Reading a nanobody interface on BnaC03g15900D

The surface this binder covers on the Brassica protein BnaC03g15900D is largely helical, with exposed methionine, leucine and isoleucine side chains bordered by charged and polar ones. The binder is a nanobody, which approaches it with three variable loops, CDR1, CDR2 and CDR3. The structures and binding outcomes here are all predictions, with no measured affinities behind them.

Target sequence: MADEATRTAFLEIQASMIDLTGKLKQVQTQMRNKEGDRKRAYLTLEELRPLPEDTNTYKSIGRTFLLEPKSVLEAEQEQKFKDSEATIASLQTSKENLEKKIAEVENSLKELLQQEPGIARQIMSMSM

Starting nanobody: DVQLVESGGGLVNPGGSLRLSCAASGRSFSLYSMGWFRQAPGKEREFVVAIFDGVLRKDAVSLEGRFTISRDNAKNTVYLQINSLRPEDTAVYYCASALFIGPPLLPDEDPYLYWGQGTLVTVSS

A model of the two together, with the target as the first chain:
């Protein structure tokens, strides 16, 4: 039989895992978005590089196009690539930290289930 | 780091049966709730059934009990038995895992952190 303190500990572990899951999904989504940004910058650079420097190149600004020198467009894309790489690296560190916290909570849950093997069933039957 | 790989999909006749498998790798498999979702062409992915600890399970009411989940912790594998197959069951079936104990919010993928790449089930019309 689980006492109130044990049930409270179980529910706190569940709340922690819900919170950590949401944060990790957010980081993964941000990483996918930044990986897309990096790829678009890379592909744009591959399109620009073989063009002569005096090629008329245009930048989309809302619903219009503005003439912009090729070298400026290349520099902008190189900067976007570098910024995306830096952001991806920062997000990878955040992901690793969140994964460590998840492992800590996994261990806490394992210990609790060893003490009270039936608590998950008891809580699910009560908290619906 | 948990990885899930589904298998067992294929082409089946209406009224037939199929058993899908989901092999899990990584630590703490027995602590995870395991679920099956499906996505039919042109539709949003929907919840099918879930299980925790081999005993605790919840399934979508609209499936009329035709979908049965089971779990073998020794093999780190989850199974989905699909009976009385209908053409509307044609979908990509996904295995997913969540490290929390409680009913998933319907229709809600948010609790599920790890996902497989899916296996296609086609029921001929």

Numbering runs sequentially along each chain, not by an antibody scheme. Mutations are always in the nanobody, and each variant is made from, and compared with, the best design so far.

The p.Leu99Lys variant is predicted to perform worse against the target than the starting design. In CDR3, Leu99 rests against target Met17, Glu106 and Leu109. Lysine yields no reliable pose, so we can only infer that a charge suits this partly oily pocket poorly, even with a glutamate nearby.

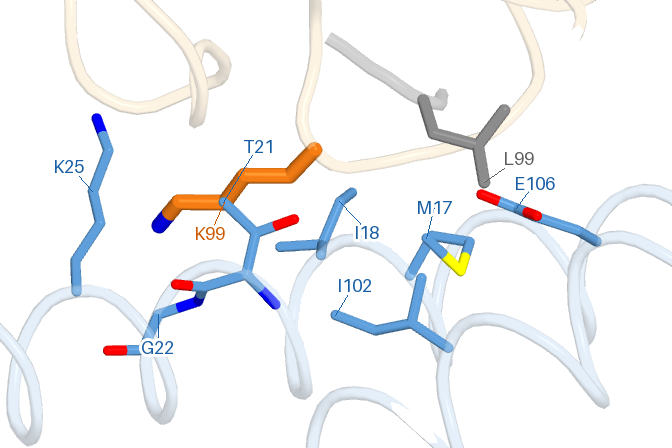
The p.Leu99Lys variant is laid onto the earlier pose near target Met17, Ile102 and Glu106, with the old side chain gray, the new one orange and target residues blue. Dashes in these pictures mark polar contacts in a single prediction; the description keeps to bonds found in a majority of the models.

With p.Leu99Trp/p.Leu113Asn, the predicted grip on the target loosens. Binder Leu113 normally lies against target Thr21 and Leu24. The variant cannot be placed with confidence: tryptophan may be too bulky or asparagine too polar, and the pair does not tell us which.

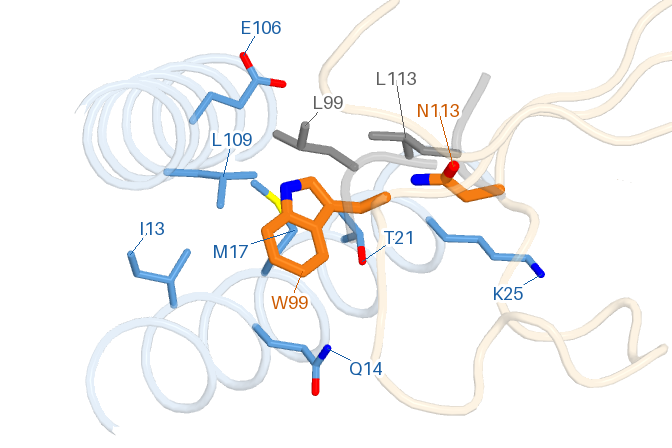
Mutations p.Leu99Trp/p.Leu113Asn are shown with target Met17, Thr21, Glu106 and Leu109.

Given p.Leu99Asp, computed binding drops sharply. Again no trustworthy pose emerges. Aspartate would remove leucine's nonpolar surface and put a negative charge near target Glu106, a plausible double penalty.

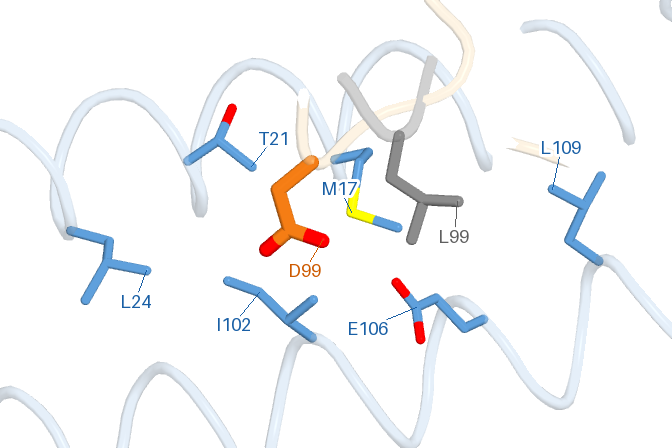
Mutation p.Leu99Asp is shown with target Met17, Glu106 and Leu109.

The p.Leu99Phe/p.Tyr112Lys variant is modelled as binding less tightly than the starting design, which remains the best so far. Binder Tyr112 hydrogen-bonds to target Lys25 through its backbone, which lysine could also do, though with like charges close together. Alternatively, the ring at binder position 99 may fit badly; the pose is too uncertain to decide.

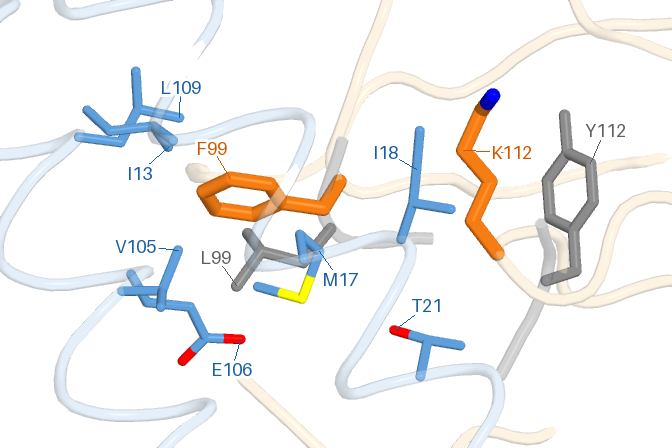
Mutations p.Leu99Phe/p.Tyr112Lys are shown with target Met17, Thr21 and Leu109.

One would expect p.Gly54Asp/p.Pro111Leu to bind more tightly than the starting design, and both mutations are carried forward. Position 54 in CDR2 has no steady contact before or after. In CDR3, Pro111 only grazes target Thr21 and Lys25, whereas leucine settles against target Ile18. Binder Phe100 also gains packing on target Leu109, and binder Gly102 a backbone hydrogen bond to target Gln14. Leucine's nonpolar reach is a tempting explanation, but the mutations arrive together.

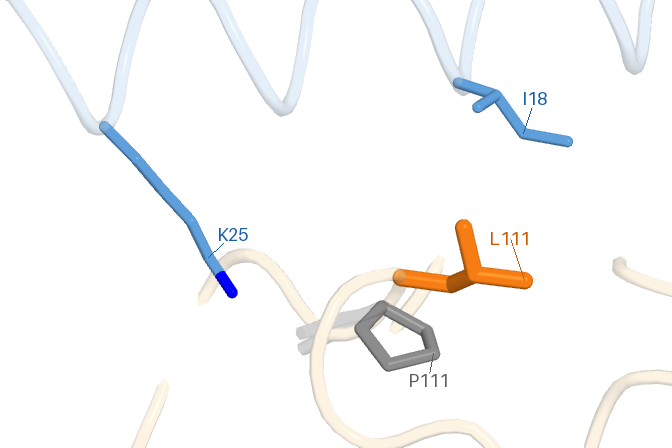
Mutation p.Pro111Leu is shown with target Ile18 and Lys25.

Against the target, p.Tyr32Lys is predicted to outperform the best design so far, and it is kept. In CDR1, Tyr32 touches and hydrogen-bonds to target Glu106; lysine forms a salt bridge instead. Binder Asp1 also pairs with target Lys95, while binder Leu31 leaves target Leu109 and Lys110. Complementary charge at the edge of the oily surface seems worth that trade.

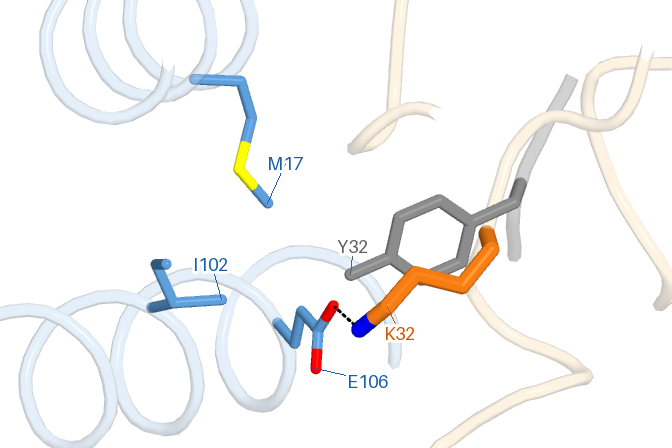
Mutation p.Tyr32Lys is shown with target Met17, Ile102 and Glu106.

With p.Leu31Gly/p.Leu111Pro, the modelled grip loosens greatly. Glycine gives up the contact of binder Leu31 with target Glu106. At binder position 111, leucine only brushes target Ile18 in this comparison, as does proline, so that local change explains little. The whole pose shifts, however, parting binder Leu99 from target Met17 and binder Phe100 from target Leu109. Altered loop flexibility may be responsible.

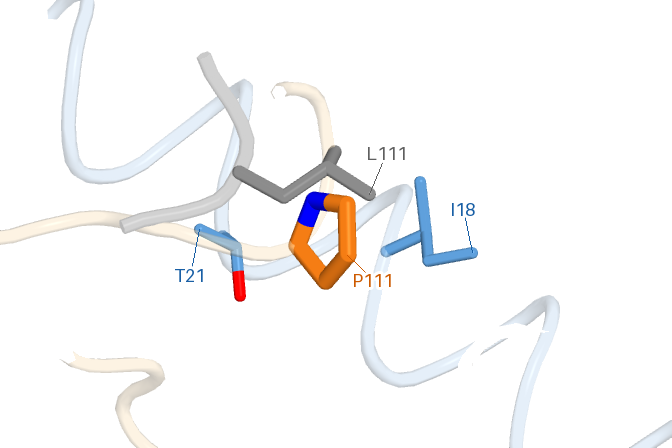
Mutation p.Leu111Pro is shown with target Ile18 and Thr21.

Predicted binding falls steeply with p.Leu99Thr/p.Tyr112Gln. Binder Leu99 by now sits against target Met17 and Ile102, and Tyr112 still bonds through its backbone to target Lys25. The variant has no dependable pose. Small, polar threonine probably fills leucine's space poorly, though glutamine may share the blame.

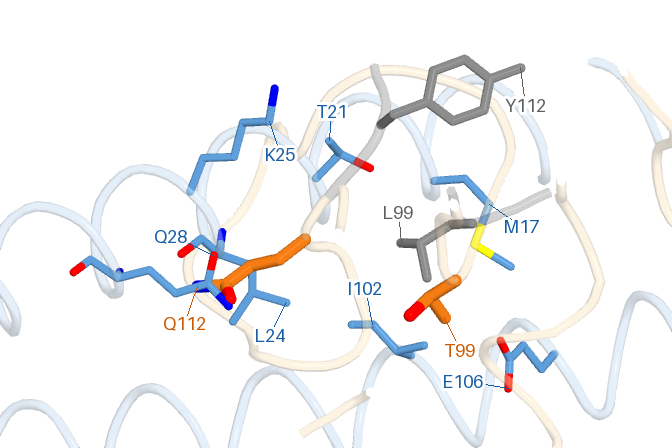
The p.Leu99Thr/p.Tyr112Gln variant is laid onto the earlier pose near target Met17, Lys25 and Ile102.

The p.Pro104Ala variant is computed to bind more tightly than the best design so far, and takes its place. In CDR3, Pro104 lies against target Met128. Alanine keeps that contact and adds a hydrogen bond between the two backbones. Proline has no amide hydrogen, so replacing it supplies a donor and frees the loop, either of which could help. Binder Tyr114 also gains a hydrogen bond to target Gln28.

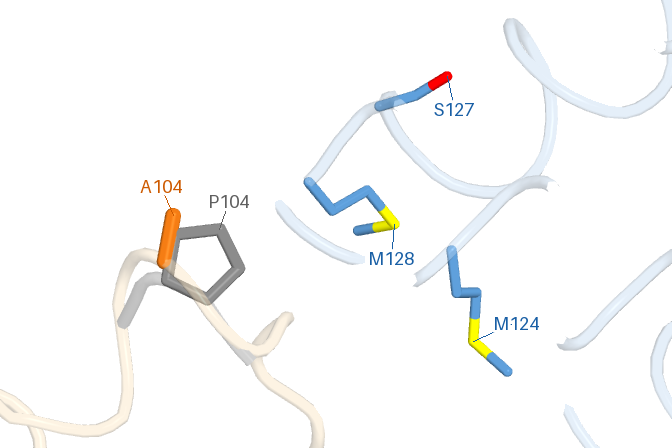
Mutation p.Pro104Ala is shown with target Met124, Ser127 and Met128.

One would expect p.Phe100Asn/p.Leu111Ser to bind far more weakly than the best design so far. Binder Phe100 nestles among target Ile13, Gln14, Met17, Leu109, Met124 and Met128; asparagine retains only Leu109. Serine at binder position 111 loses target Ile18. Both mutations exchange nonpolar bulk for a small polar group, and either could be costly.

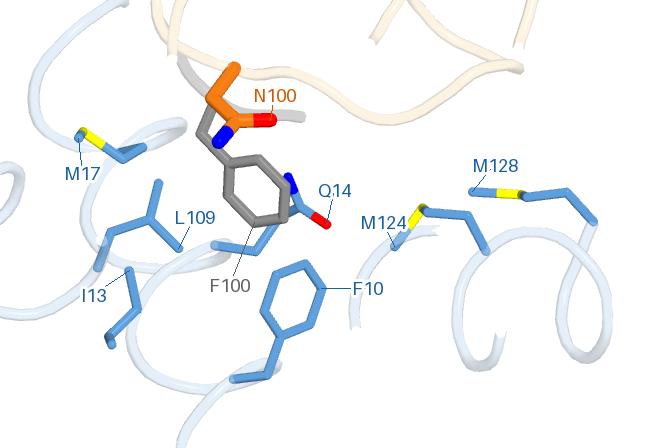
Mutation p.Phe100Asn is shown with target Ile13, Met17, Leu109, Met124 and Met128.

On its own, p.Leu111Ala is predicted to perform worse than the best design so far. Alanine falls short of target Ile18 and merely skims Thr21, and the bond from binder Gly102 to target Gln14 disappears. This isolates position 111 and suggests that being nonpolar is not enough: the side chain also needs length.

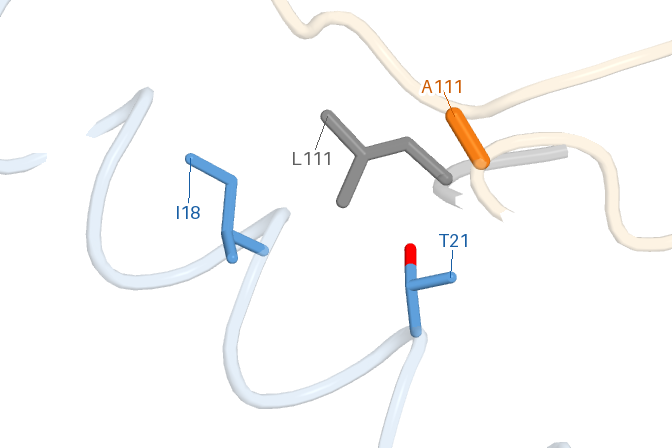
Mutation p.Leu111Ala is shown with target Ile18 and Thr21.

The computed grip of p.Ser28Arg/p.Gly102Asp is looser. In CDR1, Ser28 has no lasting contact, whereas arginine forms a salt bridge with target Glu106 and hydrogen bonds to target Asn107 and the Ala103 backbone. Aspartate at binder position 102 keeps the backbone bond to target Gln14 and reaches target Met124 and Ser127. Meanwhile binder Phe100 loses target Met17, and binder Phe52 loses target Leu109. The new polar contacts apparently fail to repay the disturbed packing.

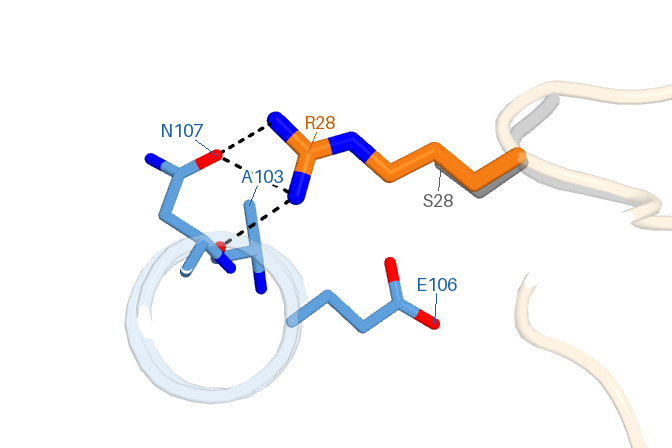
Mutation p.Ser28Arg is shown with target Ala103, Glu106 and Asn107.

Given p.Leu31Lys/p.Val55Tyr, predicted binding drops. Binder Leu31 touches target Glu106, but lysine there finds no stable partner, so a nearby opposite charge does not guarantee a salt bridge. In CDR2, Val55 rests on target Arg121, while tyrosine lies on target Leu113. Binder Phe52 loses both target Leu109 and Leu113, perhaps displaced by the new ring.

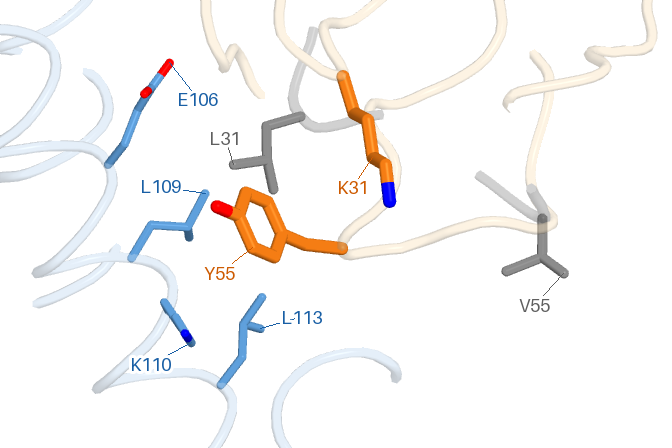
Mutations p.Leu31Lys/p.Val55Tyr are shown with target Glu106, Leu109 and Leu113, the old binder laid onto the new pose.

The p.Asp53Tyr variant is modelled as binding about as tightly as the best design so far, and is not adopted. In CDR2, Asp53 makes no consistent contact, while tyrosine reaches target Leu113 and Ala120. Binder Val55 takes over target Met124 from binder Leu56. The contacts do not explain why the added packing brings no gain.

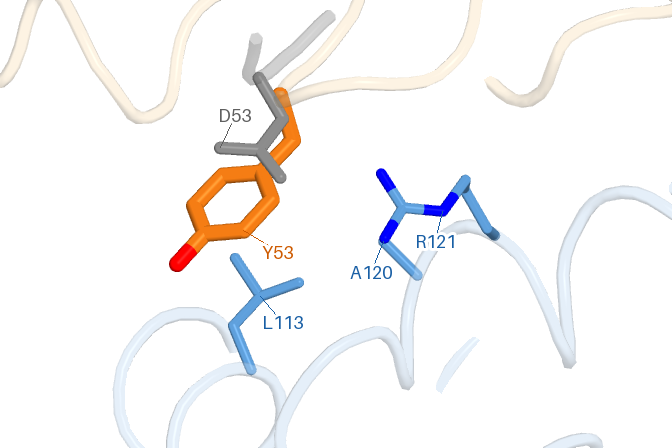
Mutation p.Asp53Tyr is shown with target Leu113, Ala120 and Arg121.

One would expect p.Phe100Leu to bind much more weakly than the best design so far. Of the target residues surrounding the phenylalanine ring, leucine holds only Leu109, and binder Phe52 loses its own contact with that residue. Since this single mutation stays hydrophobic, the ring's size and flat shape are probably what matter.

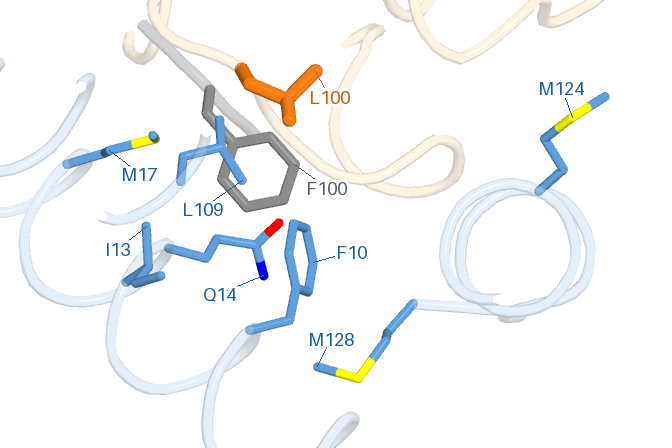
Mutation p.Phe100Leu is shown with target Ile13, Met17, Leu109 and Met124.

Against the target, p.Leu56Val/p.Phe100Leu is predicted to perform far worse than the best design so far. Shortening Leu56 in CDR2 leaves only a glancing contact with target Met124. This time binder Leu100 reaches target Phe10, Met17 and Leu109, but still misses Ile13, Gln14, Met124 and Met128. Losing the ring is enough for a large predicted drop by itself, so valine's effect remains unclear.

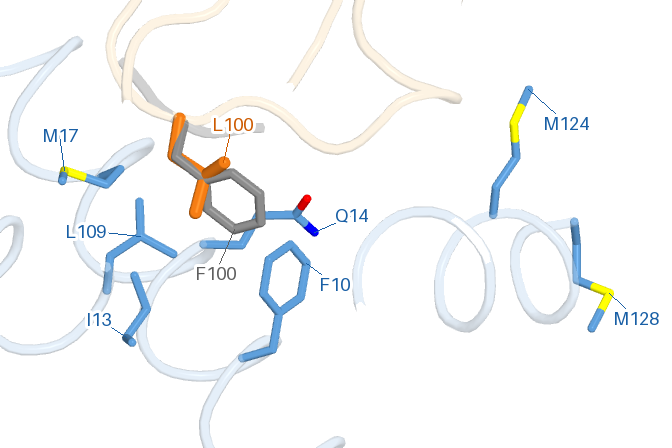
Mutation p.Phe100Leu is shown with target Phe10, Met17, Leu109 and Met124.

With p.Asp54Met, the predicted grip neither tightens nor loosens appreciably, and aspartate stays. Binder Asp54 has by now acquired a salt bridge with target Arg121, which methionine gives up without finding another partner. That bridge apparently contributes little, perhaps because water competes for both charges.

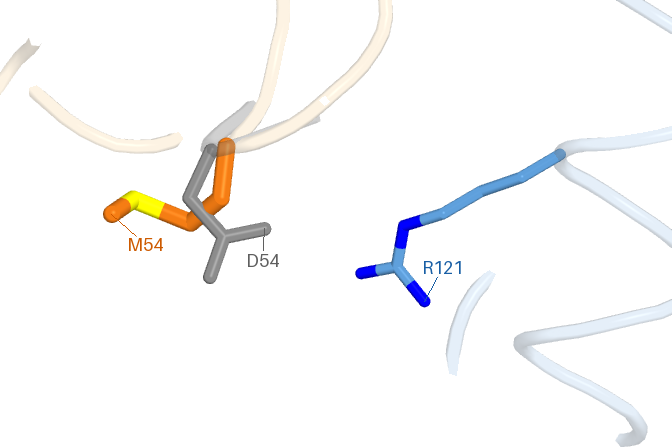
Mutation p.Asp54Met is shown with target Arg121.

The best design overall carries p.Tyr32Lys/p.Gly54Asp/p.Pro104Ala/p.Pro111Leu. It is predicted to bind far better than the starting nanobody, and its interface is modelled with confidence.

Final nanobody: DVQLVESGGGLVNPGGSLRLSCAASGRSFSLKSMGWFRQAPGKEREFVVAIFDDVLRKDAVSLEGRFTISRDNAKNTVYLQINSLRPEDTAVYYCASALFIGPALLPDEDLYLYWGQGTLVTVSS

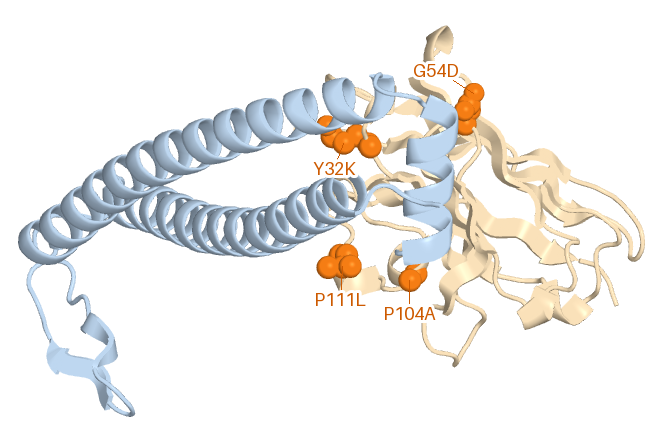
The whole final complex is shown with the target pale blue, the binder pale orange and side chains that differ from the start as orange spheres.

What, then, does this target want? The predictions favor a hydrophobic core supplied by CDR3: phenylalanine at binder position 100 among target Ile13, Met17, Leu109, Met124 and Met128, leucine at 99 against target Met17 and Ile102, and a long nonpolar side chain at 111 for target Ile18. Around that core, they favor lysine at binder position 32 opposite target Glu106, and alanine over proline at 104, where the backbone can bond to target Met128. Binder positions 53 and 54 appear tolerant. The things to avoid, by these predictions, are charge at binder position 99, smaller side chains at 100 or 111, and new peripheral contacts that come at the expense of central packing.